# Mutating a minibinder against an ImmA/IrrE family metallo-endopeptidase

The target is a bacterial ImmA/IrrE family metallo-endopeptidase.

Target sequence: MTRAQRRGAALRRKLGLSGRVDAEEVANIMGYRVERLPLVKQKEIEVDGIICVADSLGPEDSRWYIAHSLGHKVMHPGNQLWVYRNTLLGYRHEREAQDFAHTLLTDAGEAVREGLTRSLEVADYFGVPEEFLRLQAPLDIHGVYGAAE

Starting binder sequence: MSKEQKEALKYLEKAEKLVKRREENGFSSKDQKKIKKALKKLRKAVEKINPQLVELVEELFVILLSDSDNKEFVKRMSAALAAVRRFIIEQKNQ

This is the structural model for those sequences.
Amino acid sequence: MTRAQRRGAALRRKLGLSGRVDAEEVANIMGYRVERLPLVKQKEIEVDGIICVADSLGPEDSRWYIAHSLGHKVMHPGNQLWVYRNTLLGYRHEREAQDFAHTLLTDAGEAVREGLTRSLEVADYFGVPEEFLRLQAPLDIHGVYGAAE
Amino acid sequence: MSKEQKEALKYLEKAEKLVKRREENGFSSKDQKKIKKALKKLRKAVEKINPQLVELVEELFVILLSDSDNKEFVKRMSAALAAVRRFIIEQKNQ
């Protein structure tokens, strides 16, 4: 597991989270507010401790983007993302935020215990977009390597 | 409230007034130029306060250029302007 994945999993354990995570509640516990705004260009913007998500997002996308924003705050404290856009550091920061969100919102061992074997079933159980599971094969119970790619 | 915050709120108020006029009469090309000018000044002013607010102002430009009817435009733009106003007022002094 990457450092970001360990941090997301640790937060999931610390808060006793299971199943579909209430990402807004997690944000609130971490000192953030979540607001829905008529964003068109961006899916999510964080300003001064407020995570703004596009009001067009469904519940699964909203959950993901809130967790993703929290990943940035945990892994990359400060307002430096706009400085690093389109750089190697910026791409690493995005990957770390994704890794954090993935392990905050999902757990491979839990999916096994729930008898979930298909990605659509897993996505539905955790309430996350299926496409994010395909990019991060977190449910490879016997092949640990696939989840990190 | 800082001088930069007061300046930003001045241009935001101009934009709000122009948006309300569309509800009554629709936008002329002159009205569209006026609100675009106010938003450009708002963008410059918020950049001095907090560069992250620029991203919120950019969303206002996207709404301005949208193909919405007058009622939908006023609803969306007014909500977005109200959000930007709150963020400007709540800026922390550094």

All structures and effects described here are model predictions, and none has been checked by experiment.

## P51->L

What does leucine do in place of the binder's P51, which rests against target W82 from helix 3? Predicted binding hardly changes, so the starting sequence remains the working design. L51 meets the same tryptophan, suggesting that either nonpolar side chain serves.

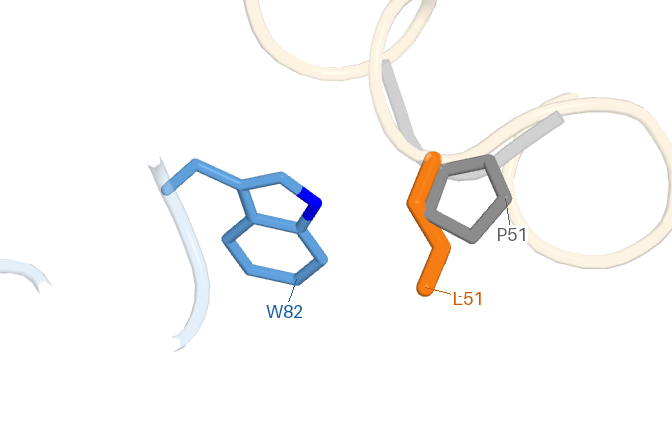
P51->L beside target W82, with the old side chain in gray, the new in orange and target residues in blue. Each close-up shows one of several predicted models, with close polar atoms joined by dashes; the description keeps to bonds found in a majority of the models.

## A83->I

In helix 4, the binder's A83 sits against target L37. How does isoleucine fare here? The mutant is a far poorer predicted binder and is dropped. The model cannot place it reliably; perhaps a branched side chain is too bulky for this spot.

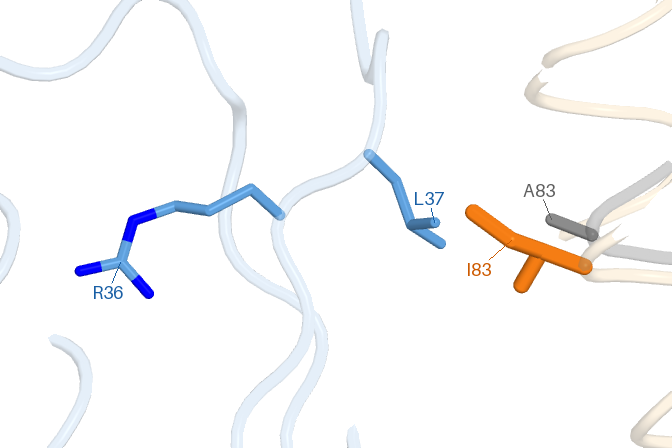
A83->I with target R36 and L37.

## Q52->G

Q52, in binder helix 3, hydrogen-bonds to the target's N79 and E46 backbone and touches V47. What if it becomes glycine? The modelled interaction stays about level, and the mutation is not kept. G52 only grazes V47, so the glutamine's bonds probably add little.

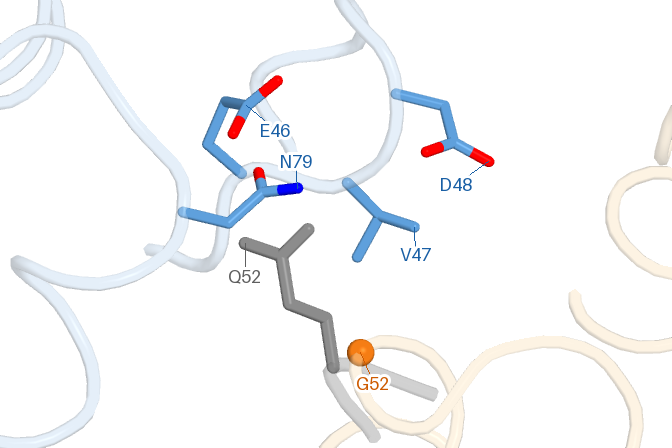
Q52->G with target E46, V47, D48 and N79.

## P51->L and S66->Q

What happens when P51->L, next to target W82, is paired with a mutation of S66, a binder loop residue with no lasting target contact? The pair is predicted to strengthen binding, and this mutant becomes the working design.

Q66 reaches target V40, while L51 only brushes W82. Binder Q52 also gains a hydrogen bond to target E46, and binder L53 meets V47. Since P51->L alone made little difference, the longer side chain at 66 is the likelier cause, though the two may cooperate.

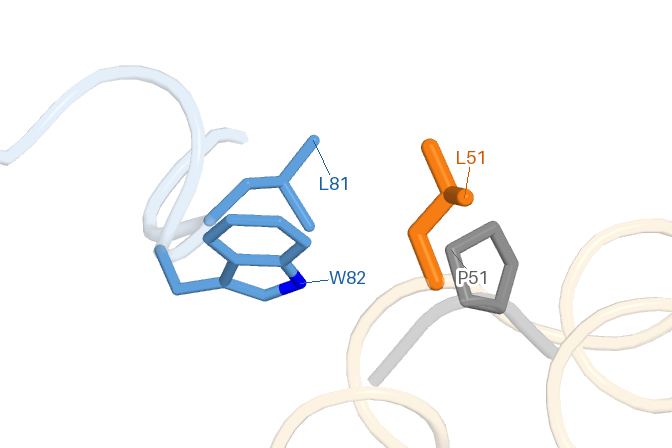
P51->L in the double mutant, with target L81 and W82.

## V62->E

The binder's V62, in helix 3, leans on target V40. What does a charged glutamate do there? The modelled interaction gets much stronger, and E62 joins the working design. It keeps V40 and adds target K41. Plausibly its carbon stem covers the valine while its negative tip complements the lysine, although no salt bridge is seen.

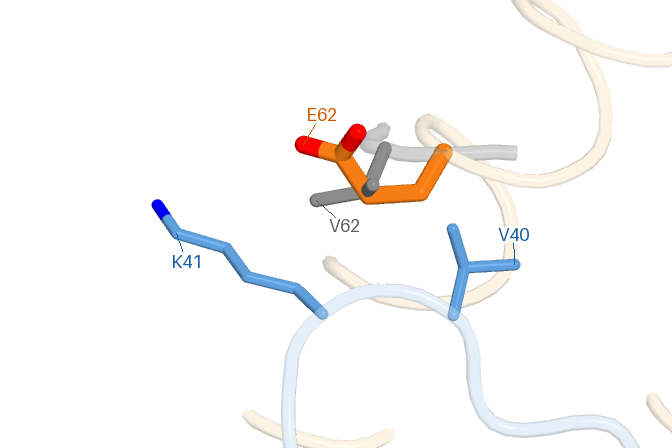
V62->E with target V40 and K41.

## K75->R

Does arginine differ from lysine at binder position 75, a helix 4 site with no stable target partner? Predicted binding is essentially unchanged, and K75 stays. Binder E55 picks up a hydrogen bond to target Q42, but the arginine itself finds no partner, which may explain the indifference.

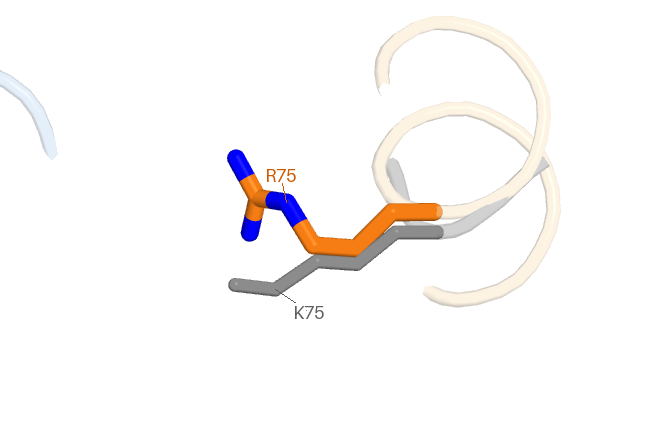
K75->R, with no target residue near enough to draw.

## D69->S

D69 lies in a binder loop and does not consistently engage the target. Does removing its charge matter? The mutant is neither a better nor a poorer predicted binder and is set aside. Serine also makes no lasting contact, so the position seems peripheral.

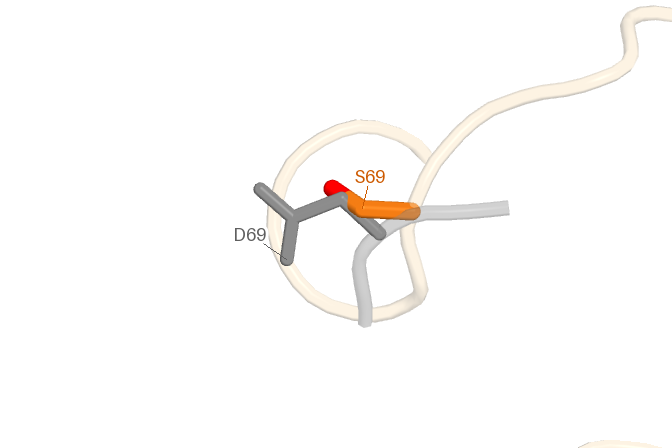
D69->S, with no target residue close enough to show.

## R86->I

From helix 4, binder R86 forms a salt bridge with target E35. What follows a switch to isoleucine? This is predicted to weaken binding, so arginine stays. The shorter, uncharged I86 has no stable hold on the target, pointing to the lost charge pair as the cost.

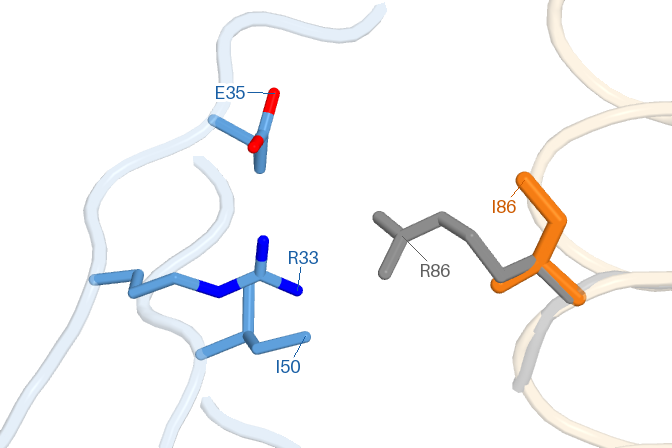
R86->I with target R33, E35 and I50.

## R76->H and F87->L

In binder helix 4, R76 touches target P38, and F87 lies against V47, I50 and C52. What if both get smaller? The modelled interaction gets much weaker, and both mutations are discarded.

H76 still meets P38, but L87 loses C52. Binder L56 also loses V47, while binder I63 and A80 lose P38. Leucine may fill the hydrophobic patch less fully than an aromatic ring, but its effect cannot be separated from the histidine's.

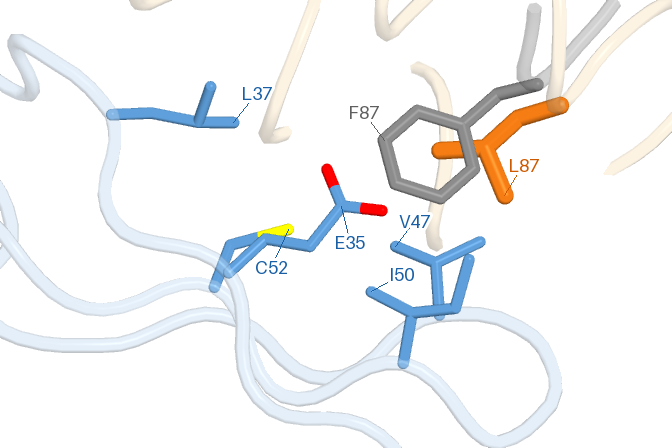
F87->L with target E35, L37, V47, I50 and C52.

## E55->M and A79->I

In the working design, E55 of helix 3 lies against target I45 and W82, while A79 of helix 4 has no regular partner. How do two larger hydrophobic groups fare in place of the acid and the methyl? The mutant is a better predicted binder, and both mutations carry forward.

M55 retains I45 and W82 and adds target Q42, and I79 reaches target P38. Binder L56 shifts from V47 to L37. Methionine may suit its nonpolar neighbours better than a charge does, and isoleucine may fill a gap; either or both could be responsible.

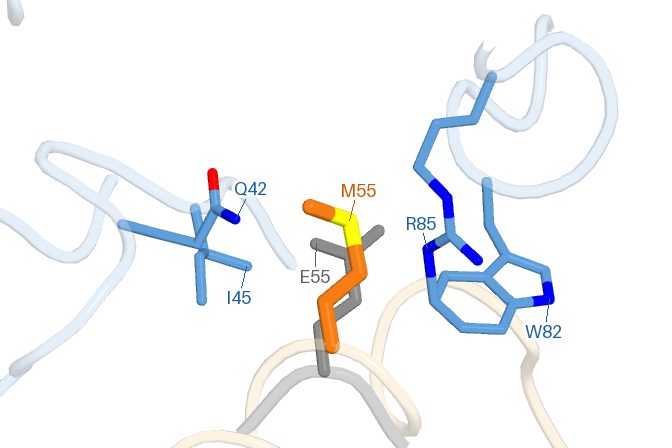
E55->M with target Q42, I45, W82 and R85.

## E58->Q and R76->A

Binder E58, in helix 3, skims target R85. Binder R76 now rests on P38, hydrogen-bonds to its backbone and forms a salt bridge with target D55. What does neutralizing both do? It is predicted to weaken binding greatly, and neither mutation is kept. No dependable complex emerges, so the loss of the arginine's contacts is only one possible explanation.

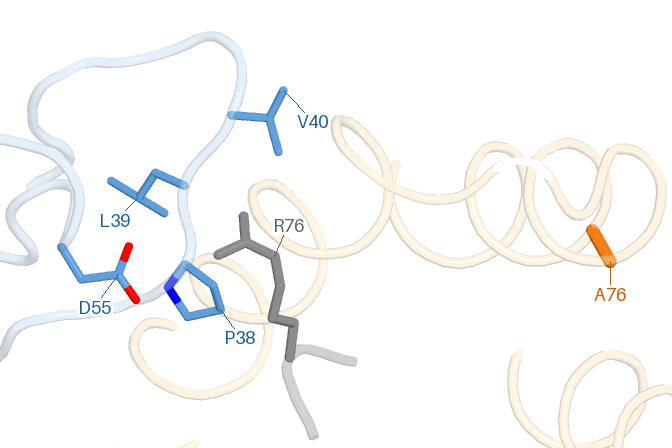
R76->A laid onto the earlier design's pose, with target P38, L39, V40 and D55.

## E59->D

E59, in binder helix 3, touches target L39 and hydrogen-bonds to the loop backbone at V40, K41 and Q42. What if it is one carbon shorter? The modelled interaction gets weaker, so glutamate remains.

D59 bonds to the same backbone positions, while binder L56 trades target L37 for I45. The contacts do not clearly explain the loss; the shorter reach may strain the fit.

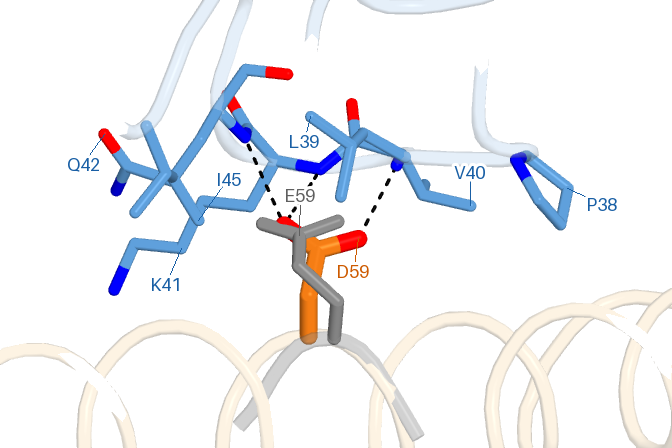
E59->D with target L39, V40, K41 and Q42.

## R76->L and R86->Y

These two binder arginines pair with target D55 and E35 respectively, and R76 also holds P38. What comes of leucine and tyrosine? The result is a much poorer predicted binder, which is rejected. Its placement is too uncertain to read contacts from, but neither replacement can form a salt bridge, a likely handicap beside these acids.

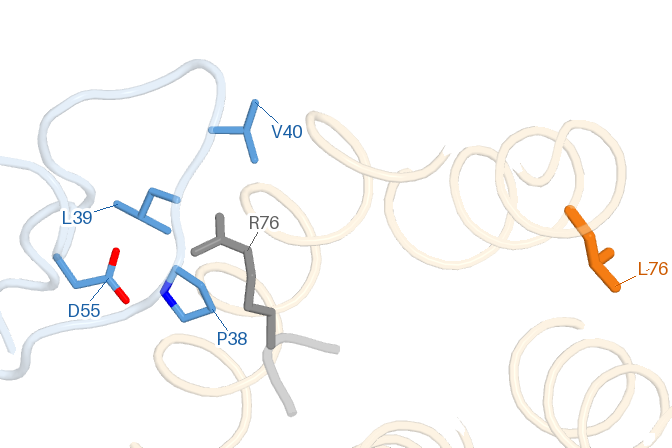
R76->L overlaid on the earlier design's pose, with target P38, L39, V40 and D55.

## Q52->A and E59->A

Binder Q52 bonds to the target backbone at E46, and E59 does so from V40 to Q42. How do two alanines compare? They are predicted to weaken binding and are not adopted.

A52 touches target V47, while A59 scarcely reaches L39. Both lose their backbone bonds, though binder E62 gains one to K41. Because position 52 tolerated glycine earlier, E59->A is the likelier cause.

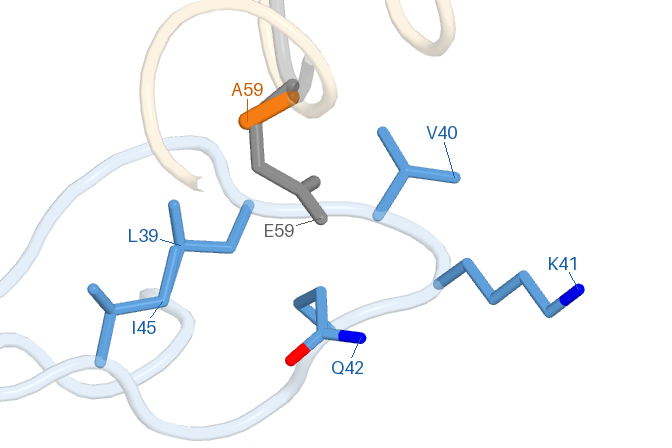
E59->A with target L39, V40, K41, Q42 and I45.

## A80->V

A80, in binder helix 4, just grazes target P38. What does valine change? The modelled interaction is about as strong as before, and alanine stays. V80 sits more fully against P38, but binder R76 loses its hydrogen bond and salt bridge, and binder L56 leaves L37. The gain and losses may cancel.

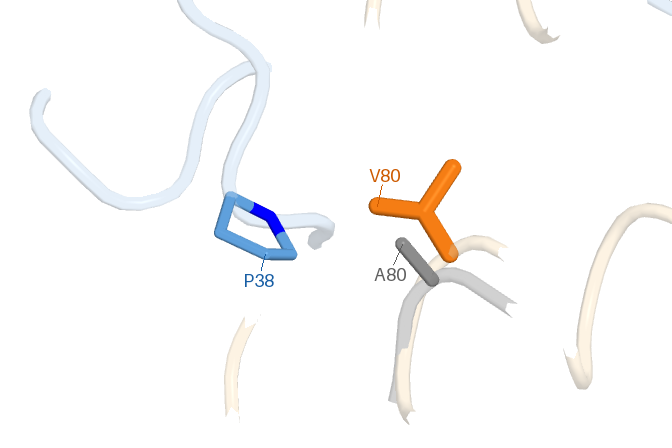
A80->V with target P38.

## R86->K

What happens when lysine replaces binder R86, the partner of target E35? Predicted binding holds steady, and the working design keeps arginine. K86 preserves the salt bridge. Taken with the isoleucine mutant, this suggests that positive charge matters more here than exact shape.

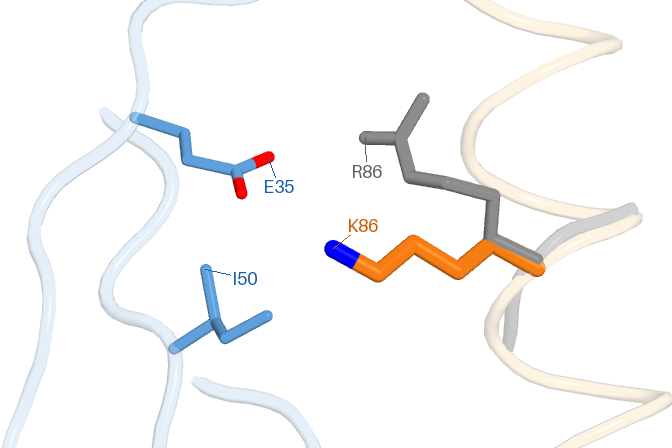
R86->K with target E35 and I50.

## E59->R and F87->V

Binder E59 holds the target's V40 to Q42 backbone, and F87 covers V47, I50 and C52. What if the first reverses charge and the second shrinks? The modelled interaction gets far weaker, and the mutant is dropped. No reliable binding arrangement is found. Arginine cannot accept hydrogen bonds as glutamate does, and valine offers less surface than phenylalanine, so both may contribute.

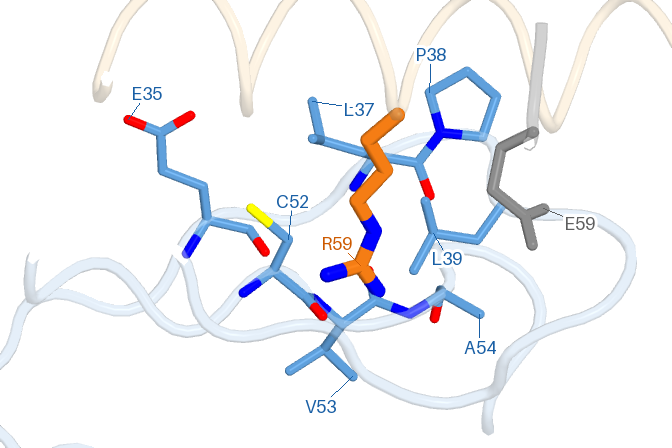
E59->R placed on the earlier design's pose, with target residues including L37, P38 and L39.

## What this target wants from a binder

The best design carries P51->L, E55->M, V62->E, S66->Q and A79->I, and is a far better predicted binder than the start.

Final sequence: MSKEQKEALKYLEKAEKLVKRREENGFSSKDQKKIKKALKKLRKAVEKINLQLVMLVEELFEILLQDSDNKEFVKRMSIALAAVRRFIIEQKNQ

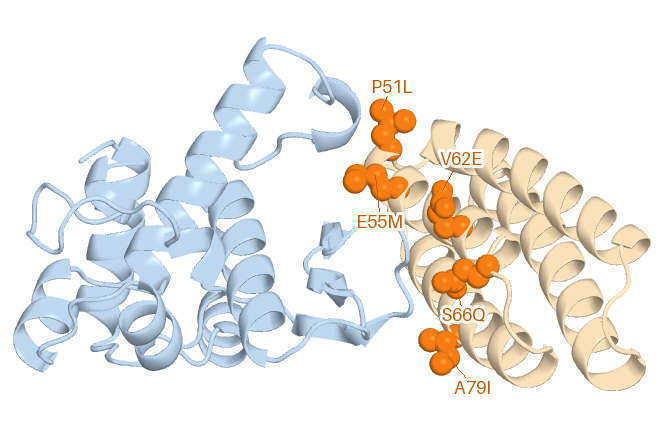
The final complex, with the target in pale blue, the binder in pale orange and side chains that differ from the start as orange spheres.

The predictions favor a binder that surrounds the target's P38 to Q42 loop. That means glutamate at binder position 59 to bond with the backbone, another at 62 beside V40 and K41, and probably glutamine at 66. Hydrophobic M55 and I79 are favored as a pair.

Along binder helix 4, they favor a small residue at 83 against target L37 and a positive charge at 86 opposite E35. Aromatic F87 and R76 also look worth keeping, although both were changed only in double mutants. Positions 51, 52, 69, 75 and 80 tolerate the single mutations tried.

The predictions argue against bulk at 83, losing the charge at 86, and shortening E59, even to the chemically similar aspartate.